User: What is the target here, and what are the two starting sequences?
The target sequence is: MERHIINPNCVALRDGSASFTFIRLKPGLLRVDVRGVDAGQFGTATLDELRMEVMRYQPLELYIHTDDSVSVTVPVAEEWTRFFAQHRTSLKRVWVYAGSKLMNLTVAIAQHRSQTGNLIQIFSDSELFEDALQRALA
The starting nanobody sequence is: QVQLQESGGGLVQAGGSLRLSCAASGSISSKYLMTWYRQAPGKQREWVATMDNDGDTYYASSVEGRFTLSRDNAKNTVYLQMNSLKPEDTAVYYCNLMDLDGDYWGQGTQVTVSS

Backbone model:
């Protein structure tokens, strides 16, 4: 697993074909681009990036883009579910583009189990997700 | 409370086939994922294949075309048919169920593919 500081507002975590790119679009608005399969090879590194961002810029608006290559193992999904529940009051919204049915179902189960109400919203349309993000930037 | 029981592991020559079974008992919620993982010695646990509550199937690229998921709803059992087995498929295979109420694991079944 490699950690790359691309610029002061952009950090990438990479391991094989899987990656997480954390992009601070402005204070309190973070985009995360995900590719490939997260089978736990990132350890705590992905959620540590989010934890630091929440600590610095809460409440955080979180926009997670998962393309059609993305899946996560159950232990990974549980760690993210626990994180969202634990930080329910420090996250303003968690909006997820799910590029596949598998990710859509995974996020829906995680949303239910986290008991976070309307915090997590799932988009199956990439353009609607990007439009929503652009409106939050304006 | 869901309990999972894997079976069907064993020793097979390269190019051979095995069928793993994962039988679930107890109450399963209407939304769920049933997943096979494998772990070889000294390696991280690897995703193999997932079946969702609608019966749709998803495969890791390393096994796609060789492994096939199916289910028997009357027996609450998911099967993993493993064809064209390679020595690199050698691992302990774990069945997992994630549903609205919990996350459940079997104890694993050993698959060994000899060259």
């Amino acid at each position: 697993m490699e950690r790359h500081i691309i610029n002061p507002n952009c950090v990438a975590l990479r391991d094989g074909s899987a990656s997480f790119t954390f992009i601070r679009l402005k204070p309190g608005l973070l985009r995360v681009d995900v590719r490939g399969v997260d089978a736990g090879q990132f350890g705590t590194a992905t959620l540590d990036e989010l934890r630091m961002e929440v600590m610095r810029y809460q409440p955080l608006e979180l926009y997670i883009h998962t393309d059609d290559s993305v899946s996560v193992t159950v232990p990974v999904a549980e760690e993210w579910t626990r994180f969202f529940a634990q930080h329910r009051t420090s996250l303003k919204r968690v909006w997820v583009y799910a590029g596949s049915k598998l990710m859509n179902l995974t996020v829906a189960i995680a949303q239910h189990r986290s008991q976070t109400g309307n915090l997590i919203q799932i988009f199956s349309d990439s353009e609607l997700f990007e439009d929503a993000l652009q409106r939050a930037l304006a | 409370q869901v309990q999972l029981q894997e079976s069907g592991g064993g020793l097979v020559q390269a190019g051979g086939s095995l069928r793993l079974s994962c039988a679930a008992s107890g109450s399963i919620s209407s939304k769920y994922l049933m997943t096979w993982y494998r772990q070889a010695p000294g390696k991280q646990r690897e995703w193999v294949a997932t079946m969702d509550n609608d019966g749709d199937t998803y495969y890791a690229s390393s096994v796609e075309g060789r492994f096939t998921l199916s289910r028997d709803n009357a027996k609450n059992t998911v099967y993993l048919q493993m064809n064209s087995l390679k020595p690199e498929d050698t691992a302990v295979y774990y069945c997992n169920l994630m549903d609205l109420d919990g996350d459940y694991w079997g104890q694993g079944t050993q698959v060994t593919v000899s060259s």

Reply: The target is a STAS/SEC14 domain-containing protein from Burkholderiales bacteria, and the sequence may be only one domain of it. The binder is a nanobody, a single antibody domain, numbered here sequentially along the chain shown. Its structures and the effects of its substitutions are all computed; no experiment has tested any of them.

User: What does the binding site look like?

Reply: It is built mostly from two helical stretches of the target. One carries V74, P75, A77 and E78, and the other runs from K101 to R113. Together they offer a greasy surface, with V74, L102, L105 and I109 prominent, and charged residues around it: K101, E78 and R113. In the starting model, the nanobody's CDR2 acids D52, D54 and D56 form salt bridges with the target's K101. L33 in CDR1 and M98 and L100 in CDR3 cover nonpolar surface. The framework residue Y37 packs against T73 and hydrogen-bonds to the backbone of V74.

User: Take M98 in CDR3 first. It packs on the target's V74 and I109. What does the substitution M98F do?

Reply: M98F is predicted to be strongly advantageous, so it becomes the best design so far. F98 still covers V74 and I109 and now also reaches E78, A110 and R113, while the binder's L33 gives up its contact with I109. The likely reason is size: a broad aromatic ring can cover more of this largely nonpolar surface than methionine's slim chain.

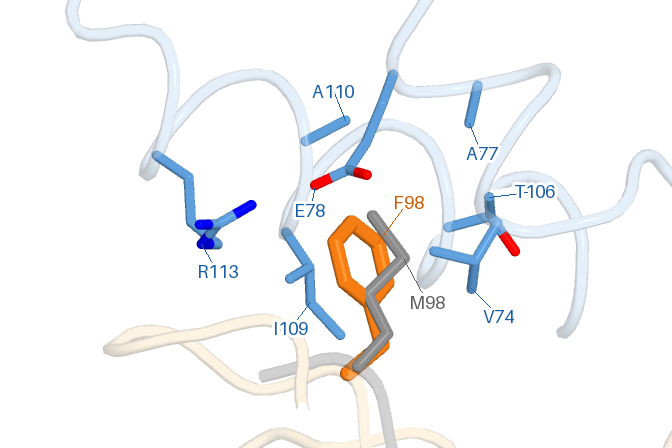
Close-up of M98F, with the old M98 side chain in gray, the new F98 in orange, and the target's V74, A77, E78, T106, I109, A110 and R113 in blue. In every panel, a dashed line is a polar contact in that particular model; the discussion ignores those that don't recur across predictions.

User: Keeping F98, consider Y32 in CDR1, which only grazes the target's I109. What happens with Y32H?

Reply: Predicted affinity stays about where it was, so Y32H is tolerated but not carried forward. H32 makes the same marginal contact with I109. A residue at the edge of the interface probably has little to lose when one ring replaces another.

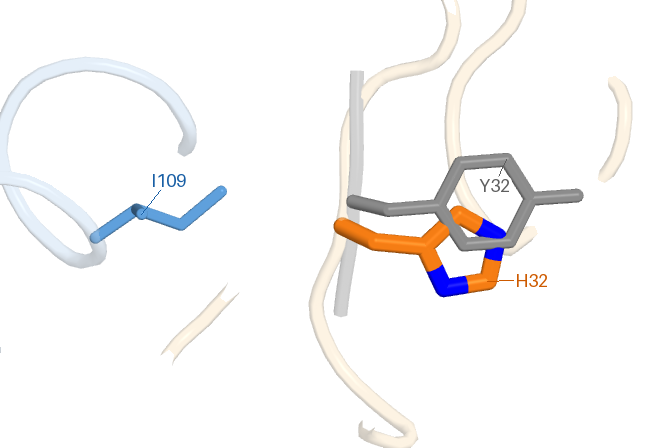
Close-up of Y32H, showing the binder's residue 32 beside the target's I109.

User: Next to it in the chain is L33, which packs on the target's L102, L105 and T106. Does L33I, a swap between two greasy residues of equal size, change anything?

Reply: It is predicted to be damaging, and the best design so far stays as it is. The contacts don't explain this. I33 keeps all three neighbors and touches I109 as well, and the backbone of the binder's G102 gains a hydrogen bond to the target's R113. What differs is the side chain's shape, so a poorer fit is possible, but the contact list can't confirm it.

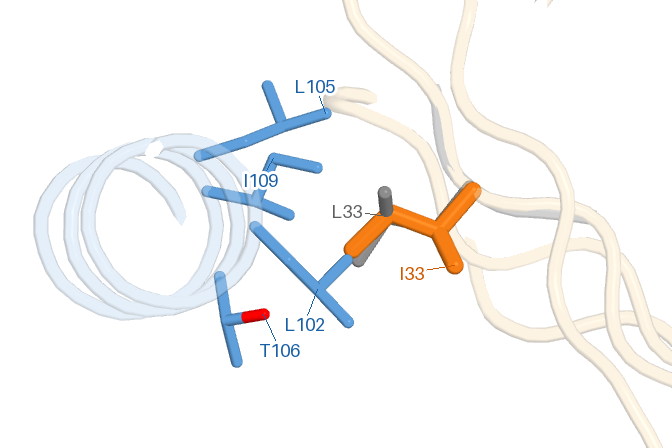
Close-up of L33I, showing the binder's residue 33 with the target's L102, L105, T106 and I109.

User: What about a double variant in CDR1, S29T together with Y32H? S29 has no steady contact with the target, and Y32 has only its slight touch on I109.

Reply: The pair is predicted to bind more tightly, and it becomes the best design so far, now carrying T29, H32 and F98. Yet the direct contacts look unchanged: T29 still has no steady partner on the target, and H32 still only brushes I109. Y32H alone made no real difference, so the gain depends on S29T or on the two together. S29T has not been tried alone, and the contacts give no reason for the gain.

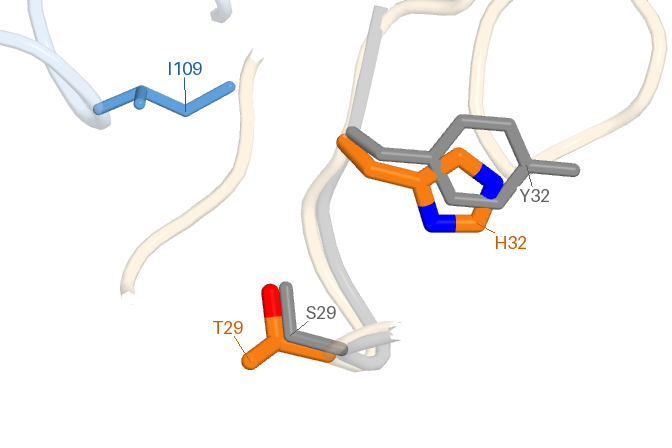
Close-up of S29T and Y32H, showing both substituted CDR1 positions and the target's I109.

User: Now CDR2. D52 forms a salt bridge with the target's K101 and packs on L105. What if D52Q keeps a polar side chain but removes the charge?

Reply: Predicted affinity falls sharply, so D52 stays. Q52 still packs against K101 and L105, but the salt bridge is gone. N96 in CDR3 picks up V74, while F98 loses A110. The likeliest cause is the lost charge: glutamine is polar but neutral, so it can't pair with a lysine as an acid does.

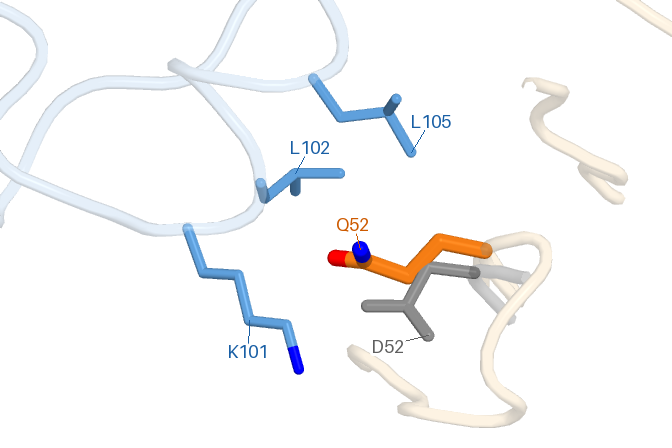
Close-up of D52Q, showing the binder's residue 52 with the target's K101, L102 and L105.

User: L100 in CDR3 packs on the target's I109 and H112. How does the best design so far respond to L100R?

Reply: L100R is predicted to be severely damaging and is dropped. The model no longer settles on a dependable arrangement of the two proteins, so R100's contacts can't be read. A plausible reason is that arginine brings a positive charge to a spot where leucine was resting on nonpolar surface, with the target's own R113 nearby.

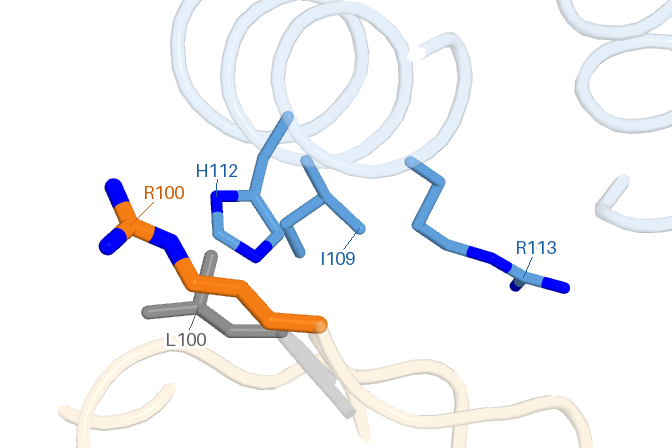
Close-up of L100R, showing the binder's residue 100 with the target's I109, H112 and R113.

User: Then a pair: D52E with G102K. D52 has its salt bridge to K101 and its packing on L105, while G102 in CDR3 makes only a faint contact with R113. Does the longer acid work alongside a new lysine?

Reply: The pair is predicted to bind far more weakly, and the best design so far is kept. Again the modelled placement is too uncertain to give contacts for either new side chain. E52 keeps the negative charge, whereas K102 puts a positive charge near the target's R113, so repulsion there may contribute. The longer side chain at position 52 could also matter, and nothing here separates the two.

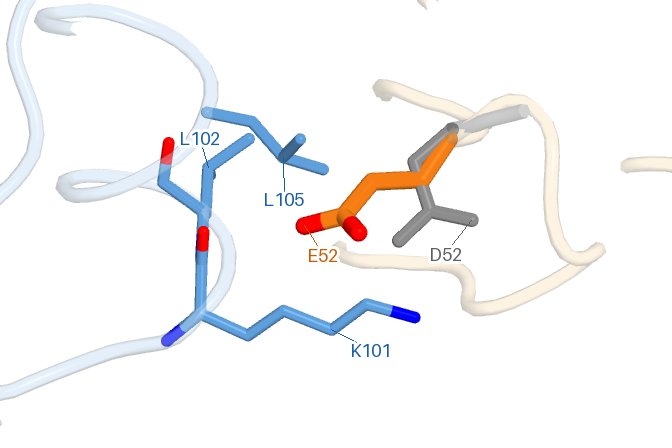
Close-up of D52E from the pair D52E and G102K, with the variant laid onto the earlier design's pose and the target's K101, L102 and L105 shown.

User: And D54Y with G102D? D54 is another of the acids paired with K101, and G102 is still the glycine that hardly meets R113.

Reply: This pair is also predicted to be severely damaging, so both original residues remain. No reliable pose emerges, which leaves the new contacts unknown. D54Y removes one of the acids facing K101, a likely cost. G102D adds an acid near R113, which on charge alone might seem favorable, but its own effect can't be told apart from that of D54Y.

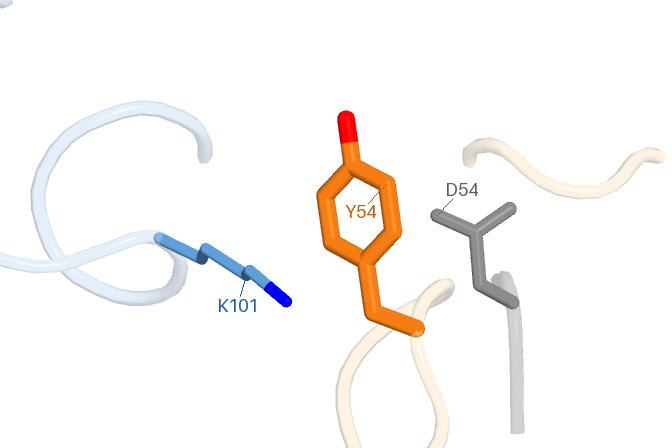
Close-up of D54Y from the pair D54Y and G102D, showing the binder's residue 54 with the target's K101.

User: Back to L100, still sitting on I109 and H112. What does L100N do, being polar but uncharged?

Reply: Predicted affinity drops steeply here too, and L100 is retained. The model can't place this variant with confidence either. Asparagine is smaller than leucine and polar, so it probably can't replace the greasy contact with I109. Since N100 carries no charge, charge alone can't account for the losses at this position.

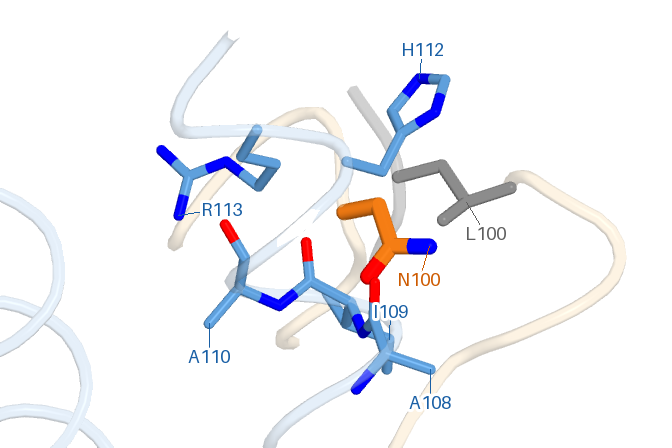
Close-up of L100N, with the variant laid onto the earlier design's pose and the target's A108, I109, A110, H112 and R113 shown.

User: Now D103, near the end of CDR3. It lies close to the target's E78, and both are acids. What does D103S change?

Reply: D103S is predicted to be advantageous, and it joins T29, H32 and F98 in the best design so far. S103 hydrogen-bonds to E78, and N96 gains packing on V74. F98 is left with V74 and I109, losing its contacts with E78, A110 and R113. The gain despite those losses fits the removal of repulsion between two negative charges.

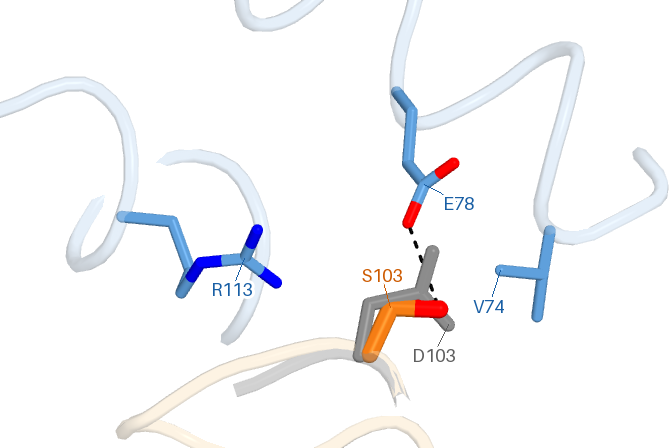
Close-up of D103S, showing the binder's residue 103 with the target's V74, E78 and R113.

User: With S103 in place, F98 packs on V74 and I109. Would F98Y, the same ring with a hydroxyl added, make a difference?

Reply: There is no clear change in predicted affinity, so F98 stays. Y98 holds on to V74 and I109 and adds A77. The ring is probably what matters most, with the hydroxyl bringing neither a clear benefit nor a clear penalty.

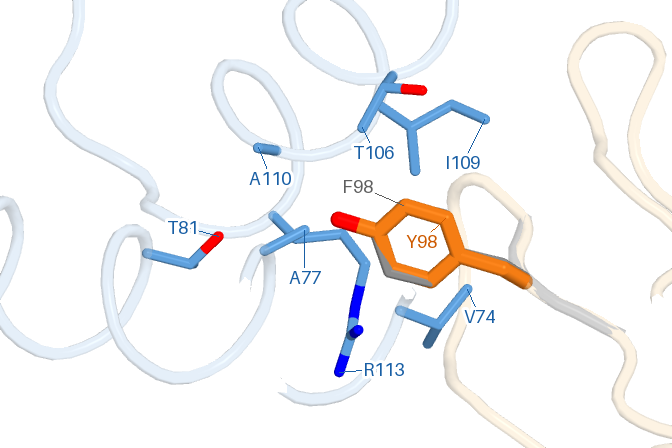
Close-up of F98Y, showing the binder's residue 98 with the target's V74, A77, T81, T106, I109, A110 and R113.

User: D99 comes next in CDR3 and touches the target's I109 and R113 only lightly. What is the effect of D99R, which reverses its charge?

Reply: D99R is predicted to be severely damaging, and the best design so far doesn't change. R99's own contacts stay just as light, while K31 gains I109 and F98 gains T106. Those additions don't explain a large loss. Charge might: an acid near the target's R113 has become a second arginine, which would be expected to repel it.

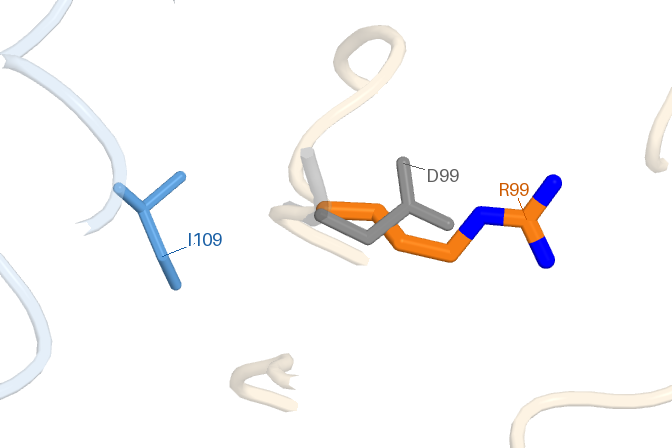
Close-up of D99R, showing the binder's residue 99 with the target's I109.

User: S103 now hydrogen-bonds to E78. What if S103A takes that hydrogen bond away?

Reply: The variant is predicted to bind about as well as its parent, so S103 is kept without a clear preference. A103 makes only slight contact with V74, E78 and R113, and F98 gains T106. This suggests that the hydrogen bond contributes little, and that the benefit of D103S came mainly from removing the acid beside E78.

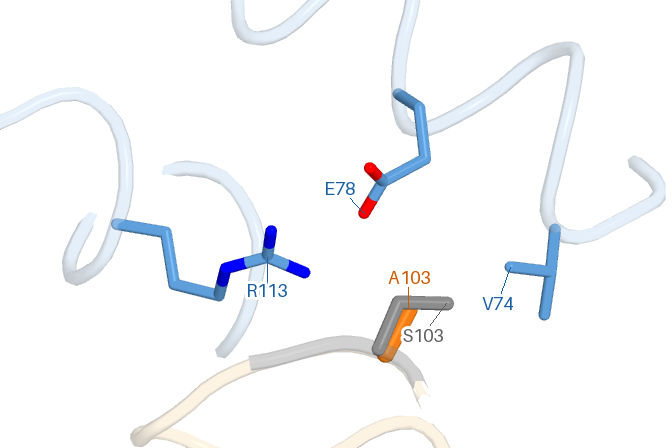
Close-up of S103A, showing the binder's residue 103 with the target's V74, E78 and R113.

User: Returning to D99, with its light touch on I109 and R113, how does D99Y fare? It brings an aromatic ring and no charge.

Reply: It is predicted to bind more weakly, though the fall is smaller than with D99R, and D99 remains. Y99 has the same faint contacts, and F98 gains R113. Both results at this position fit a useful negative charge near R113: tyrosine removes it, while arginine reverses it.

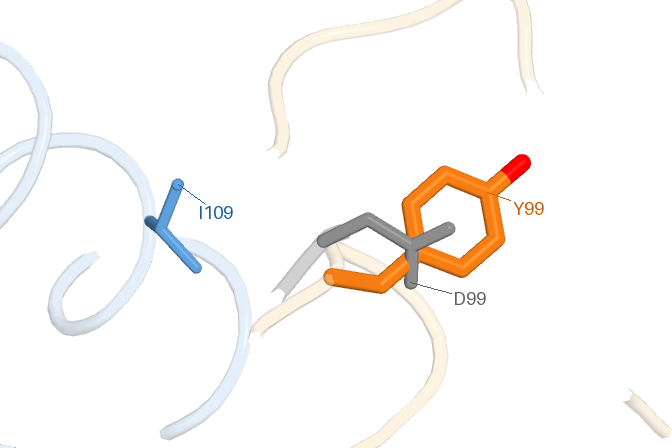
Close-up of D99Y, showing the binder's residue 99 with the target's I109.

User: And L100M? L100 packs on I109 and H112, and methionine is also nonpolar but more flexible.

Reply: L100M is predicted to be tolerated, with no meaningful shift, so L100 stays. M100 packs on the same two target residues. Elsewhere F98 gains E78, while D52 loses its packing on L105. A nonpolar side chain of similar size seems to be enough here.

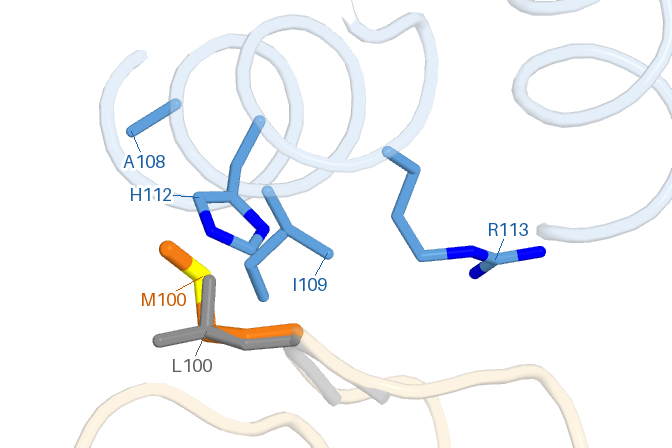
Close-up of L100M, showing the binder's residue 100 with the target's A108, I109, H112 and R113.

User: Which design is the overall best, then?

Reply: It is the one carrying S29T, Y32H, M98F and D103S, and it is predicted to bind far more tightly than the starting nanobody.
The final nanobody sequence is: QVQLQESGGGLVQAGGSLRLSCAASGSITSKHLMTWYRQAPGKQREWVATMDNDGDTYYASSVEGRFTLSRDNAKNTVYLQMNSLKPEDTAVYYCNLFDLDGSYWGQGTQVTVSS

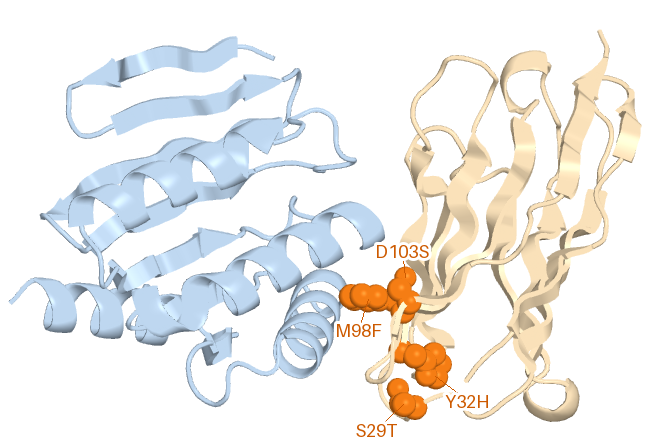
The whole final complex, with the target in pale blue, the nanobody in pale orange, and the side chains that differ from the start as orange spheres.

User: What does this target want from a binder?

Reply: The predictions favor a greasy center with charges matched around it. At position 98, an aromatic ring over V74 and I109 is preferred: phenylalanine far outdoes methionine, and tyrosine does about as well. Position 100 needs a nonpolar side chain against I109 and H112. Leucine and methionine both serve, while arginine and asparagine are predicted to be very costly. At position 33, leucine is favored over isoleucine, although the contacts don't show why.

Around that center, K101 calls for acids. Losing the charge at D52 is predicted to be very damaging. D54 and D56 make the same kind of salt bridge, but D54 was changed only alongside G102, and D56 was never varied. Whether glutamate could replace D52 is also open, because D52E came with G102K. Near R113, an acid at position 99 is favored, and a positive charge there is the worst choice tried.

Beside E78, the advice is to avoid another acid. Serine at position 103 is predicted to improve on aspartate, and alanine does about as well as serine, so a hydrogen bond there looks optional. At the rim, position 32 accepts tyrosine or histidine. S29T helps only as seen together with Y32H, so its own contribution remains unsettled.